# A helical minibinder against Bacillus subtilis YobS

A tyrosine marks this site on YobS, an uncharacterized HTH-type transcriptional regulator from Bacillus subtilis. Two prolines and two leucines extend the nonpolar surface around it, and two arginines offer positive charge. The binder, 65 residues long, meets them with two helices. Every structure and binding outcome here comes from computation, and nothing has been measured.

Target sequence: MSPRIGLTQKMIVDAAAEIADQEGVNGVSLAALSKKMNVRPPSLYNHINGLQAIRAELAVRGLTKLFDQMADSVTERKGDSAMLSLAHAYVDFAIENPGYYEAALLKVHDKRTEIVSDQIVCLVTKLLIENGYASEKTAIHATRGLRSLLHGFTVLIAKEAFEREEDILESLSFSIRTFLSGLLINNKNIM

Starting binder: GLERTLAELRTFRGRVAAAQRVRAENPGDREAVANAEEDIEDYRAVVEYLEEEEVELIEEIRRNQ

Folding the sequences together gives this model.
């Protein structure tokens, strides 16, 4: 950090994300931040209104990054291709950004997180409906199912729980295709 | 300097007290209690840092007299 450039909120949140990646969100504390950034602890509070504010910033950034990667992954894609691309983008984001991913799951009282979360839900539900996997009545349930699968793979990958030699990403694709096939059957049989 | 450290001590001791009041006044709100407890721990860590800084600054003043 240059002596000519003062401490900024962006610098604090960036440092918090690095701590979260290595020690989890609960490792983000005033002491850890001041030590990492080599600043006096009171200086942090001139820019951030406490740990809850830092967590809210991490959550907003994590959700925004996740949305952007998911939205980009489905550009010019349809059907199974779009859903597989979106699923892999989700898991890739979470593995590459464990701190932001953990923060994205936090319950924070910040309107911005509600807005971005709604954007993510709308992206997925729209894709599911447009490609014949769901109706307006079922799209939320299908989205919850998909999110649960993606989160499960993310957690198990992060914990190195898949010890056998089989390719983990092939397992992910297999699970997503199976889920989508079930959705198609259910959507055609809603009568 | 010492004046800044003493002013910051007043501020953060006040923040500890405020967070303790939030905890005491919201015993049934698990989220508010948990958030207040984290604030107390972090503000106390700031106070401890500033108390050590105060001691060092006082010692420096004594050496220079």
């Amino acid at each position: 950090m240059s002596p000519r450039i003062g401490l900024t909120q962006k610098m604090i949140v960036d440092a918090a994300a690095e701590i979260a990646d290595q020690e989890g969100v609960n490792g983000v504390s005033l002491a850890a931040l001041s030590k990492k950034m080599n600043v006096r602890p009171p200086s942090l509070y001139n820019h951030i209104n406490g740990l809850q504010a830092i967590r809210a910033e991490l959550a907003v950034r994590g959700l925004t990054k996740l949305f952007d990667q998911m939205a980009d992954s489905v550009t010019e894609r349809k059907g199974d291709s779009a859903m597989l691309s979106l699923a892999h983008a989700y898991v890739d984001f979470a593995i590459e950004n464990p701190g932001y991913y953990e923060a994205a799951l936090l319950k924070v009282h910040d309107k911005r997180t509600e807005i971005v979360s709604d954007q993510i839900v709308c992206l997925v539900t729209k894709l599911l409906i447009e490609n014949g996997y769901a109706s307006e009545k079922t799209a939320i349930h299908a989205t919850r199912g998909l999110r649960s699968l993606l989160h499960g793979f993310t957690v198990l990958i992060a914990k190195e729980a898949f010890e056998r030699e089989e390719d983990i990403l092939e397992s992910l694709s297999f699970s997503i295709r199976t889920f989508l096939s079930g959705l198609l059957i259910n959507n055609k049989n809603i009568m | 300097g010492l004046e800044r450290t003493l002013a910051e001590l007043r501020t953060f001791r006040g923040r500890v007290a405020a967070a303790q009041r939030v905890r005491a006044e919201n015993p049934g709100d698990r989220e508010a209690v948990a958030n207040a407890e984290e604030d107390i721990e972090d503000y106390r860590a700031v106070v401890e840092y500033l108390e050590e800084e105060e001691v060092e600054l006082i010692e420096e003043i004594r050496r220079n007299q």

Each step applies one or more mutations to the baseline, the best binder so far.

## The aromatic contacts and the leucine patch

Step 1 combines R4E, Y43F and Y49F, and ranks level with the baseline. On helix 1, E4 replaces a positive charge near target R40 but only grazes that arginine. On helix 2, F43 still lies against target Y45, and F49 against target R40, P41 and P42. This suggests that the rings matter more than the hydroxyls. The baseline stays.

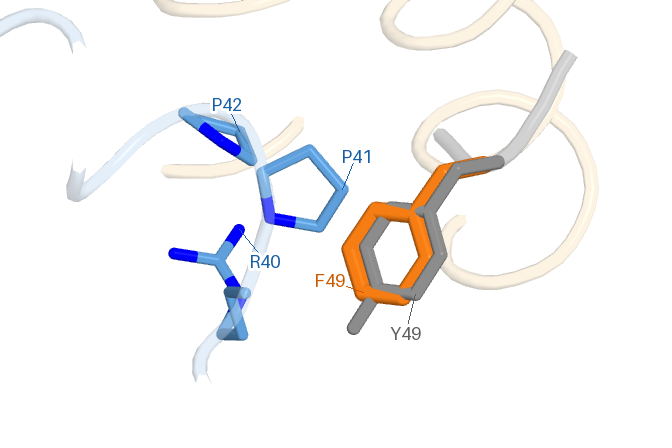
Y49F beside target R40, P41 and P42, with the old side chain gray, the new one orange and the target's residues blue. These views use one predicted model apiece and draw its polar contacts as dashes; a bond that most other predictions lack is treated as absent in the text.

Step 2, D42G, is predicted to leave binding about the same. The helix 2 aspartate rests on target L30 and L51, whereas glycine just brushes L30 and Y45. A short, charged side chain apparently gains little from these leucines. D42 remains.

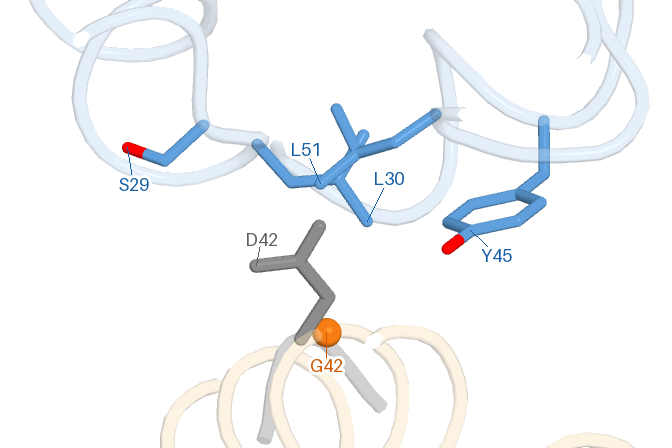
D42G with target S29, L30, Y45 and L51.

## Around the target's prolines and R40

Step 3 introduces E31N, Y49E and E53D on helix 2, and ranks far worse. In the baseline, binder E31 hydrogen-bonds to target H109, Y49 covers target R40, P41 and P42, and E53 forms a salt bridge with R40. The variant cannot be placed reliably, so its contacts are unknown. Trading a ring for a charge beside the prolines is a plausible cost, but the two shortened side chains could also be responsible. All three mutations are dropped.

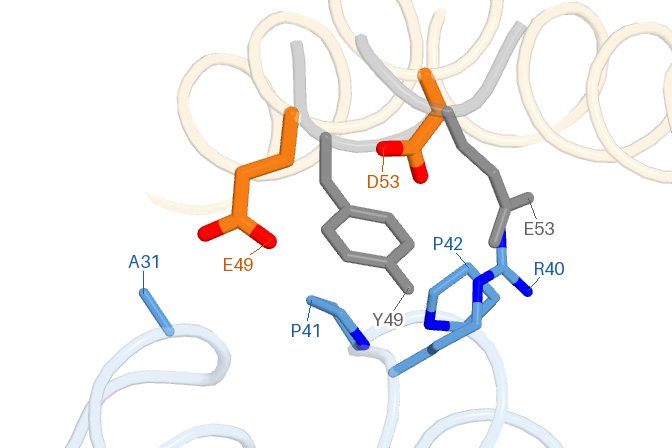
Y49E and E53D near target R40, P41 and P42.

Step 4, F12I, ties with the baseline by the score. From helix 1, phenylalanine spans target P42 and Y45, while isoleucine reaches only Y45. New contacts elsewhere, including binder R4 against target R40 and binder D39 against target Q52, may offset the loss. F12 stays.

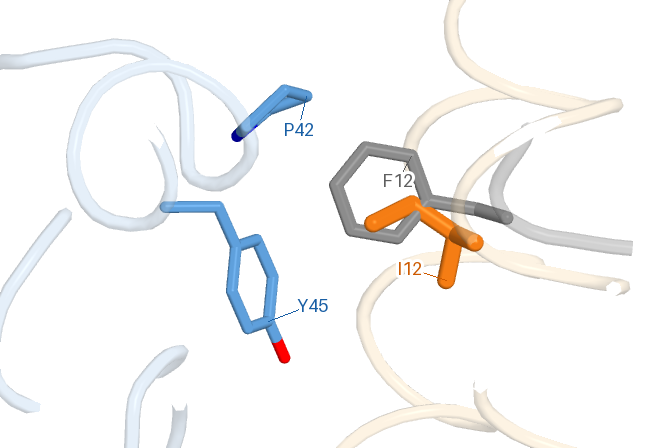
F12I next to target P42 and Y45.

Step 5, V46M, probably ranks worse. The helix 2 valine sits against target L30 and P42. Methionine keeps L30 but shifts to P41, and binder Y49 loses its contact with target R40. The longer chain may disturb a space better suited to a compact one, and it is not adopted.

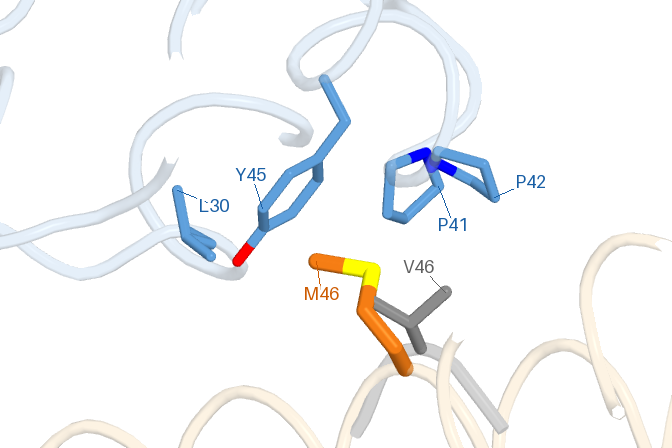
V46M among target L30, P41, P42 and Y45.

Step 6 makes R4E alone and is expected neither to help nor to hurt. The like-charge pairing with target R40 disappears, but the glutamate finds no lasting partner. As in step 1, binder E38 gains a hydrogen bond to target Q52 without evident benefit. Any repulsion at this position seems minor, and R4 is retained.

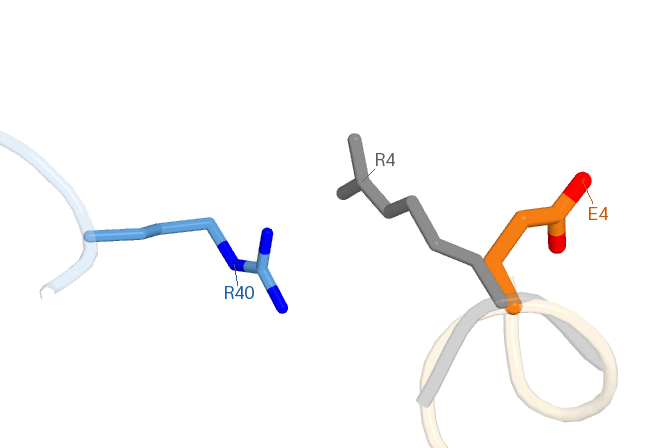
R4E and target R40.

## Along the face of helix 2

Step 7 brings together D39L, D42E and Y49W, and is predicted to bind better. Binder D39 only skims target Q52, and L39 has no consistent contact. W49 covers target R40, P41 and P42 as the tyrosine does, with a broader ring.

The clearest change is at binder position 42. Aspartate leans on target L30 and L51, whereas glutamate hydrogen-bonds to target Y45 and the backbone of L51 while lying against target G50 and L51. One extra methylene seems to bring the carboxylate within reach of polar partners, although this step cannot divide the credit. All three mutations enter the baseline.

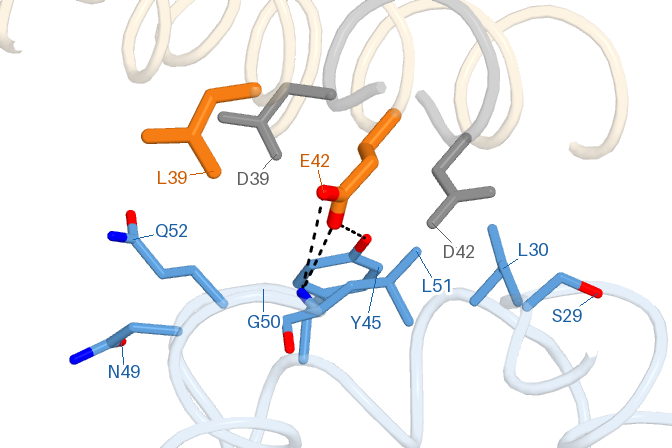
D42E and D39L with target residues including Y45, G50, L51 and Q52.

Step 8, L50F, is far inferior by the score. Binder L50 touches target P42, and with phenylalanine there is no dependable model of the complex. That proline already has several binder side chains around it, so a larger, rigid ring may not fit. Leucine stays.

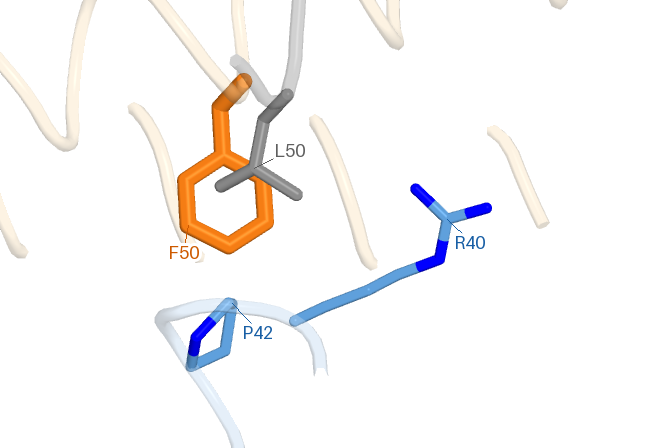
L50F beside target R40 and P42.

Step 9, E31Y, is predicted to boost binding slightly. Glutamate both touches and hydrogen-bonds to target H109, and tyrosine keeps the contact without the bond. An aromatic ring may offer the histidine a better surface to rest on. Y31 is carried forward.

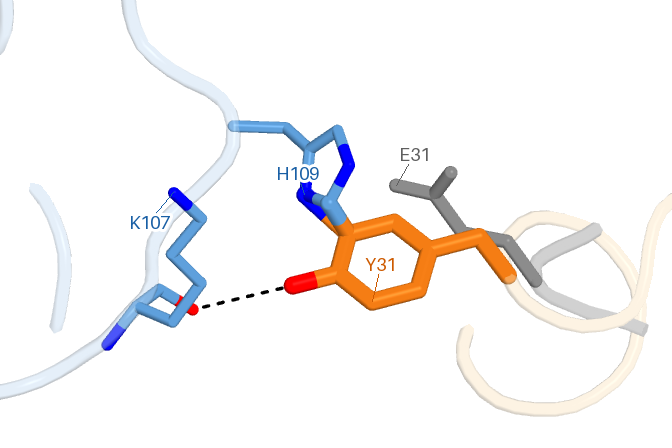
E31Y near target K107 and H109.

## Helix 1 and the contacts with target Y45

Step 10, V16I, leaves the ranking essentially unchanged. Neither side chain engages the target consistently from this helix 1 position. Binder V46 picks up contact with target L30, to no apparent effect, and V16 is kept.

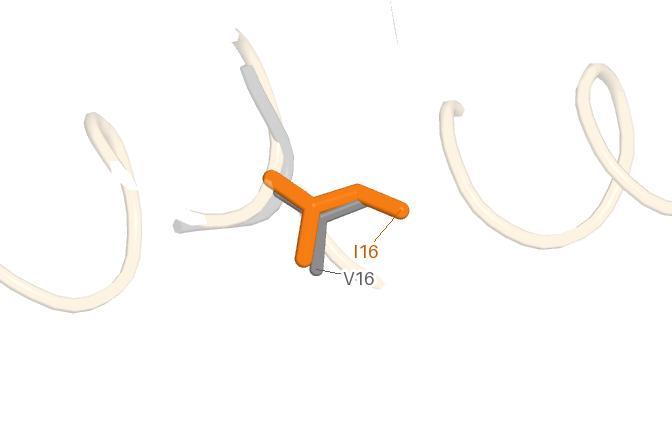
V16I, with no target residue near enough to draw.

Step 11, E42S, is predicted to diminish binding sharply. Serine still touches target Y45, but loses the hydrogen bonds to Y45 and the L51 backbone, along with the contacts to target G50 and L51. The salt bridge between binder E38 and target R55 also goes. Since aspartate and glycine rank alike here, the likely requirement is glutamate's combination of reach and hydrogen bonding, more than negative charge alone. The baseline keeps E42.

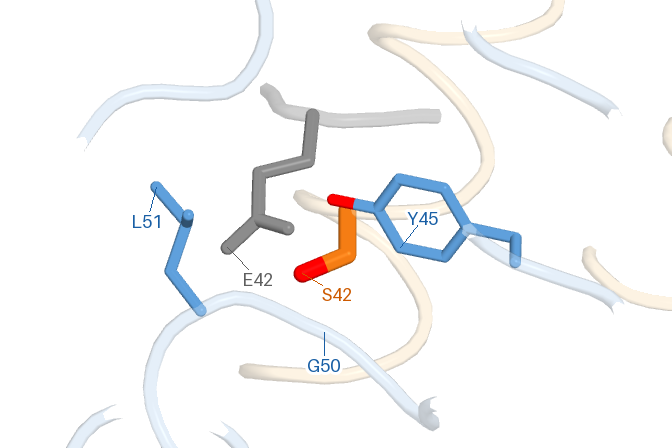
E42S with target Y45, G50 and L51.

## The periphery of the interface

Step 12, T11D, ranks slightly better. Neither threonine nor aspartate holds a contact with the target from this point on helix 1, so the contacts do not explain the gain. D11 joins the baseline.

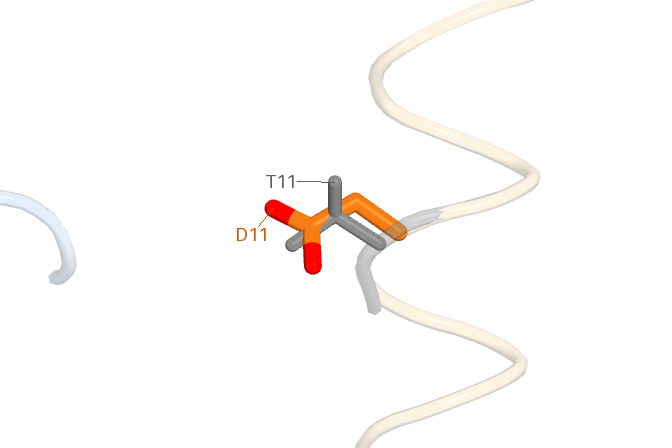
T11D, with no target residue within drawing range.

Step 13, E3A, is predicted to bind about as well as the baseline. This position near the start of helix 1 has no regular target partner before or after. A hydrogen bond appears between binder Y43 and target N49 without lifting the rank, and E3 stays.

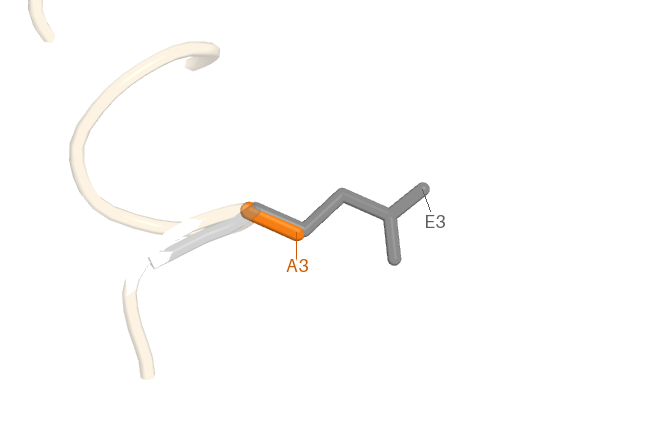
E3A, shown without target residues because none is close enough.

Step 14, P27A, makes no clear difference by the score. Neither residue in this binder loop keeps contact with the target. Binder Y31 gains hydrogen bonds to target Q52 and the backbone of target V108, which shows that added modelled bonds need not improve a design's rank. The proline remains.

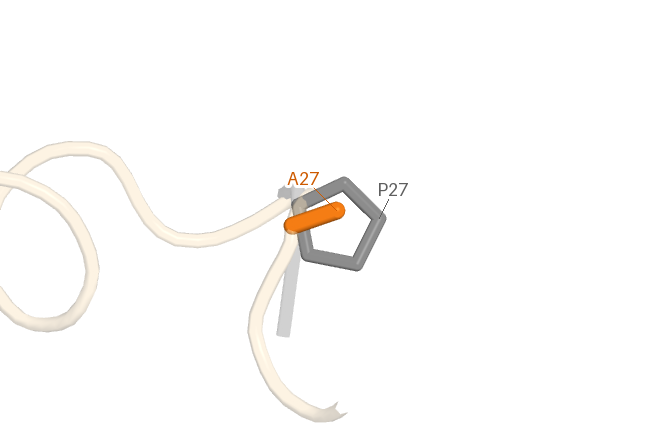
P27A, with no target residue close enough to appear.

## The contacts with target R40, Y45 and L51

Step 15 combines R4Q, E42Y and E53D, and is predicted to bind far worse. In the baseline, binder R4 lies against target R40, E53 forms a salt bridge with that arginine, and E42 hydrogen-bonds to target Y45 and the L51 backbone. The variant yields no trustworthy arrangement on the target. Tyrosine may be too bulky to reproduce glutamate's bonds, and aspartate may fall short of R40. E53D also occurs in step 3 but is never tested alone, so its share is unknown. None of these mutations is kept.

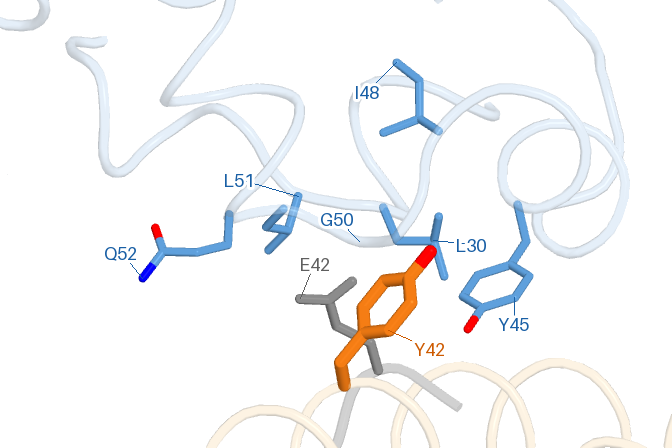
E42Y among target L30, Y45, I48, G50, L51 and Q52.

## The whole interface

The best design is the baseline from step 12. It carries T11D, E31Y, D39L, D42E and Y49W, ranks far better than the start, and has a confidently predicted interface.

Final binder: GLERTLAELRDFRGRVAAAQRVRAENPGDRYAVANAEELIEEYRAVVEWLEEEEVELIEEIRRNQ

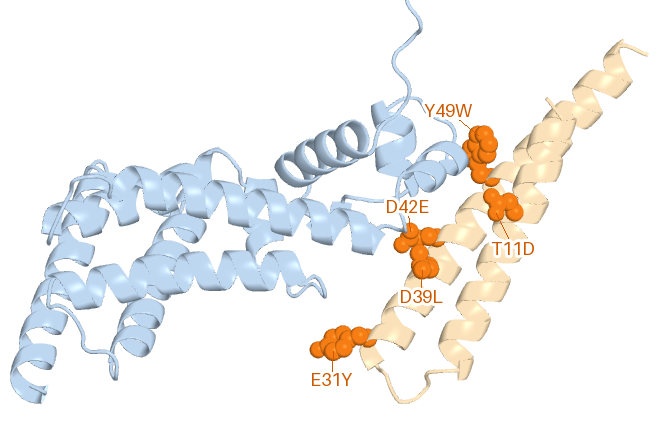
The final complex, with the target pale blue, the binder pale orange and the side chains that differ from the start as orange spheres.

## What the site favors

The predictions favor glutamate at binder position 42, long enough to hydrogen-bond to both target Y45 and the L51 backbone. Around it they favor nonpolar cover for the target's tyrosine and prolines, supplied by binder F12, Y43, V46, W49 and L50. Position 49 appears to suit an aromatic ring, position 46 probably a compact side chain, and position 50 leucine, while position 12 tolerates isoleucine.

In the final model, binder E8 and E53 pair with target R40, binder E38 pairs with target R55, and binder R15 hydrogen-bonds to the backbone of target Y45, though none of these is tested alone. Tyrosine at binder position 31, against target H109, and aspartate at position 11 are each expected to help a little.

The predictions argue against serine in place of binder E42, phenylalanine at position 50 and probably methionine at position 46. They also disfavor the combinations that shorten E53 while putting an acid at position 49 or a tyrosine at position 42.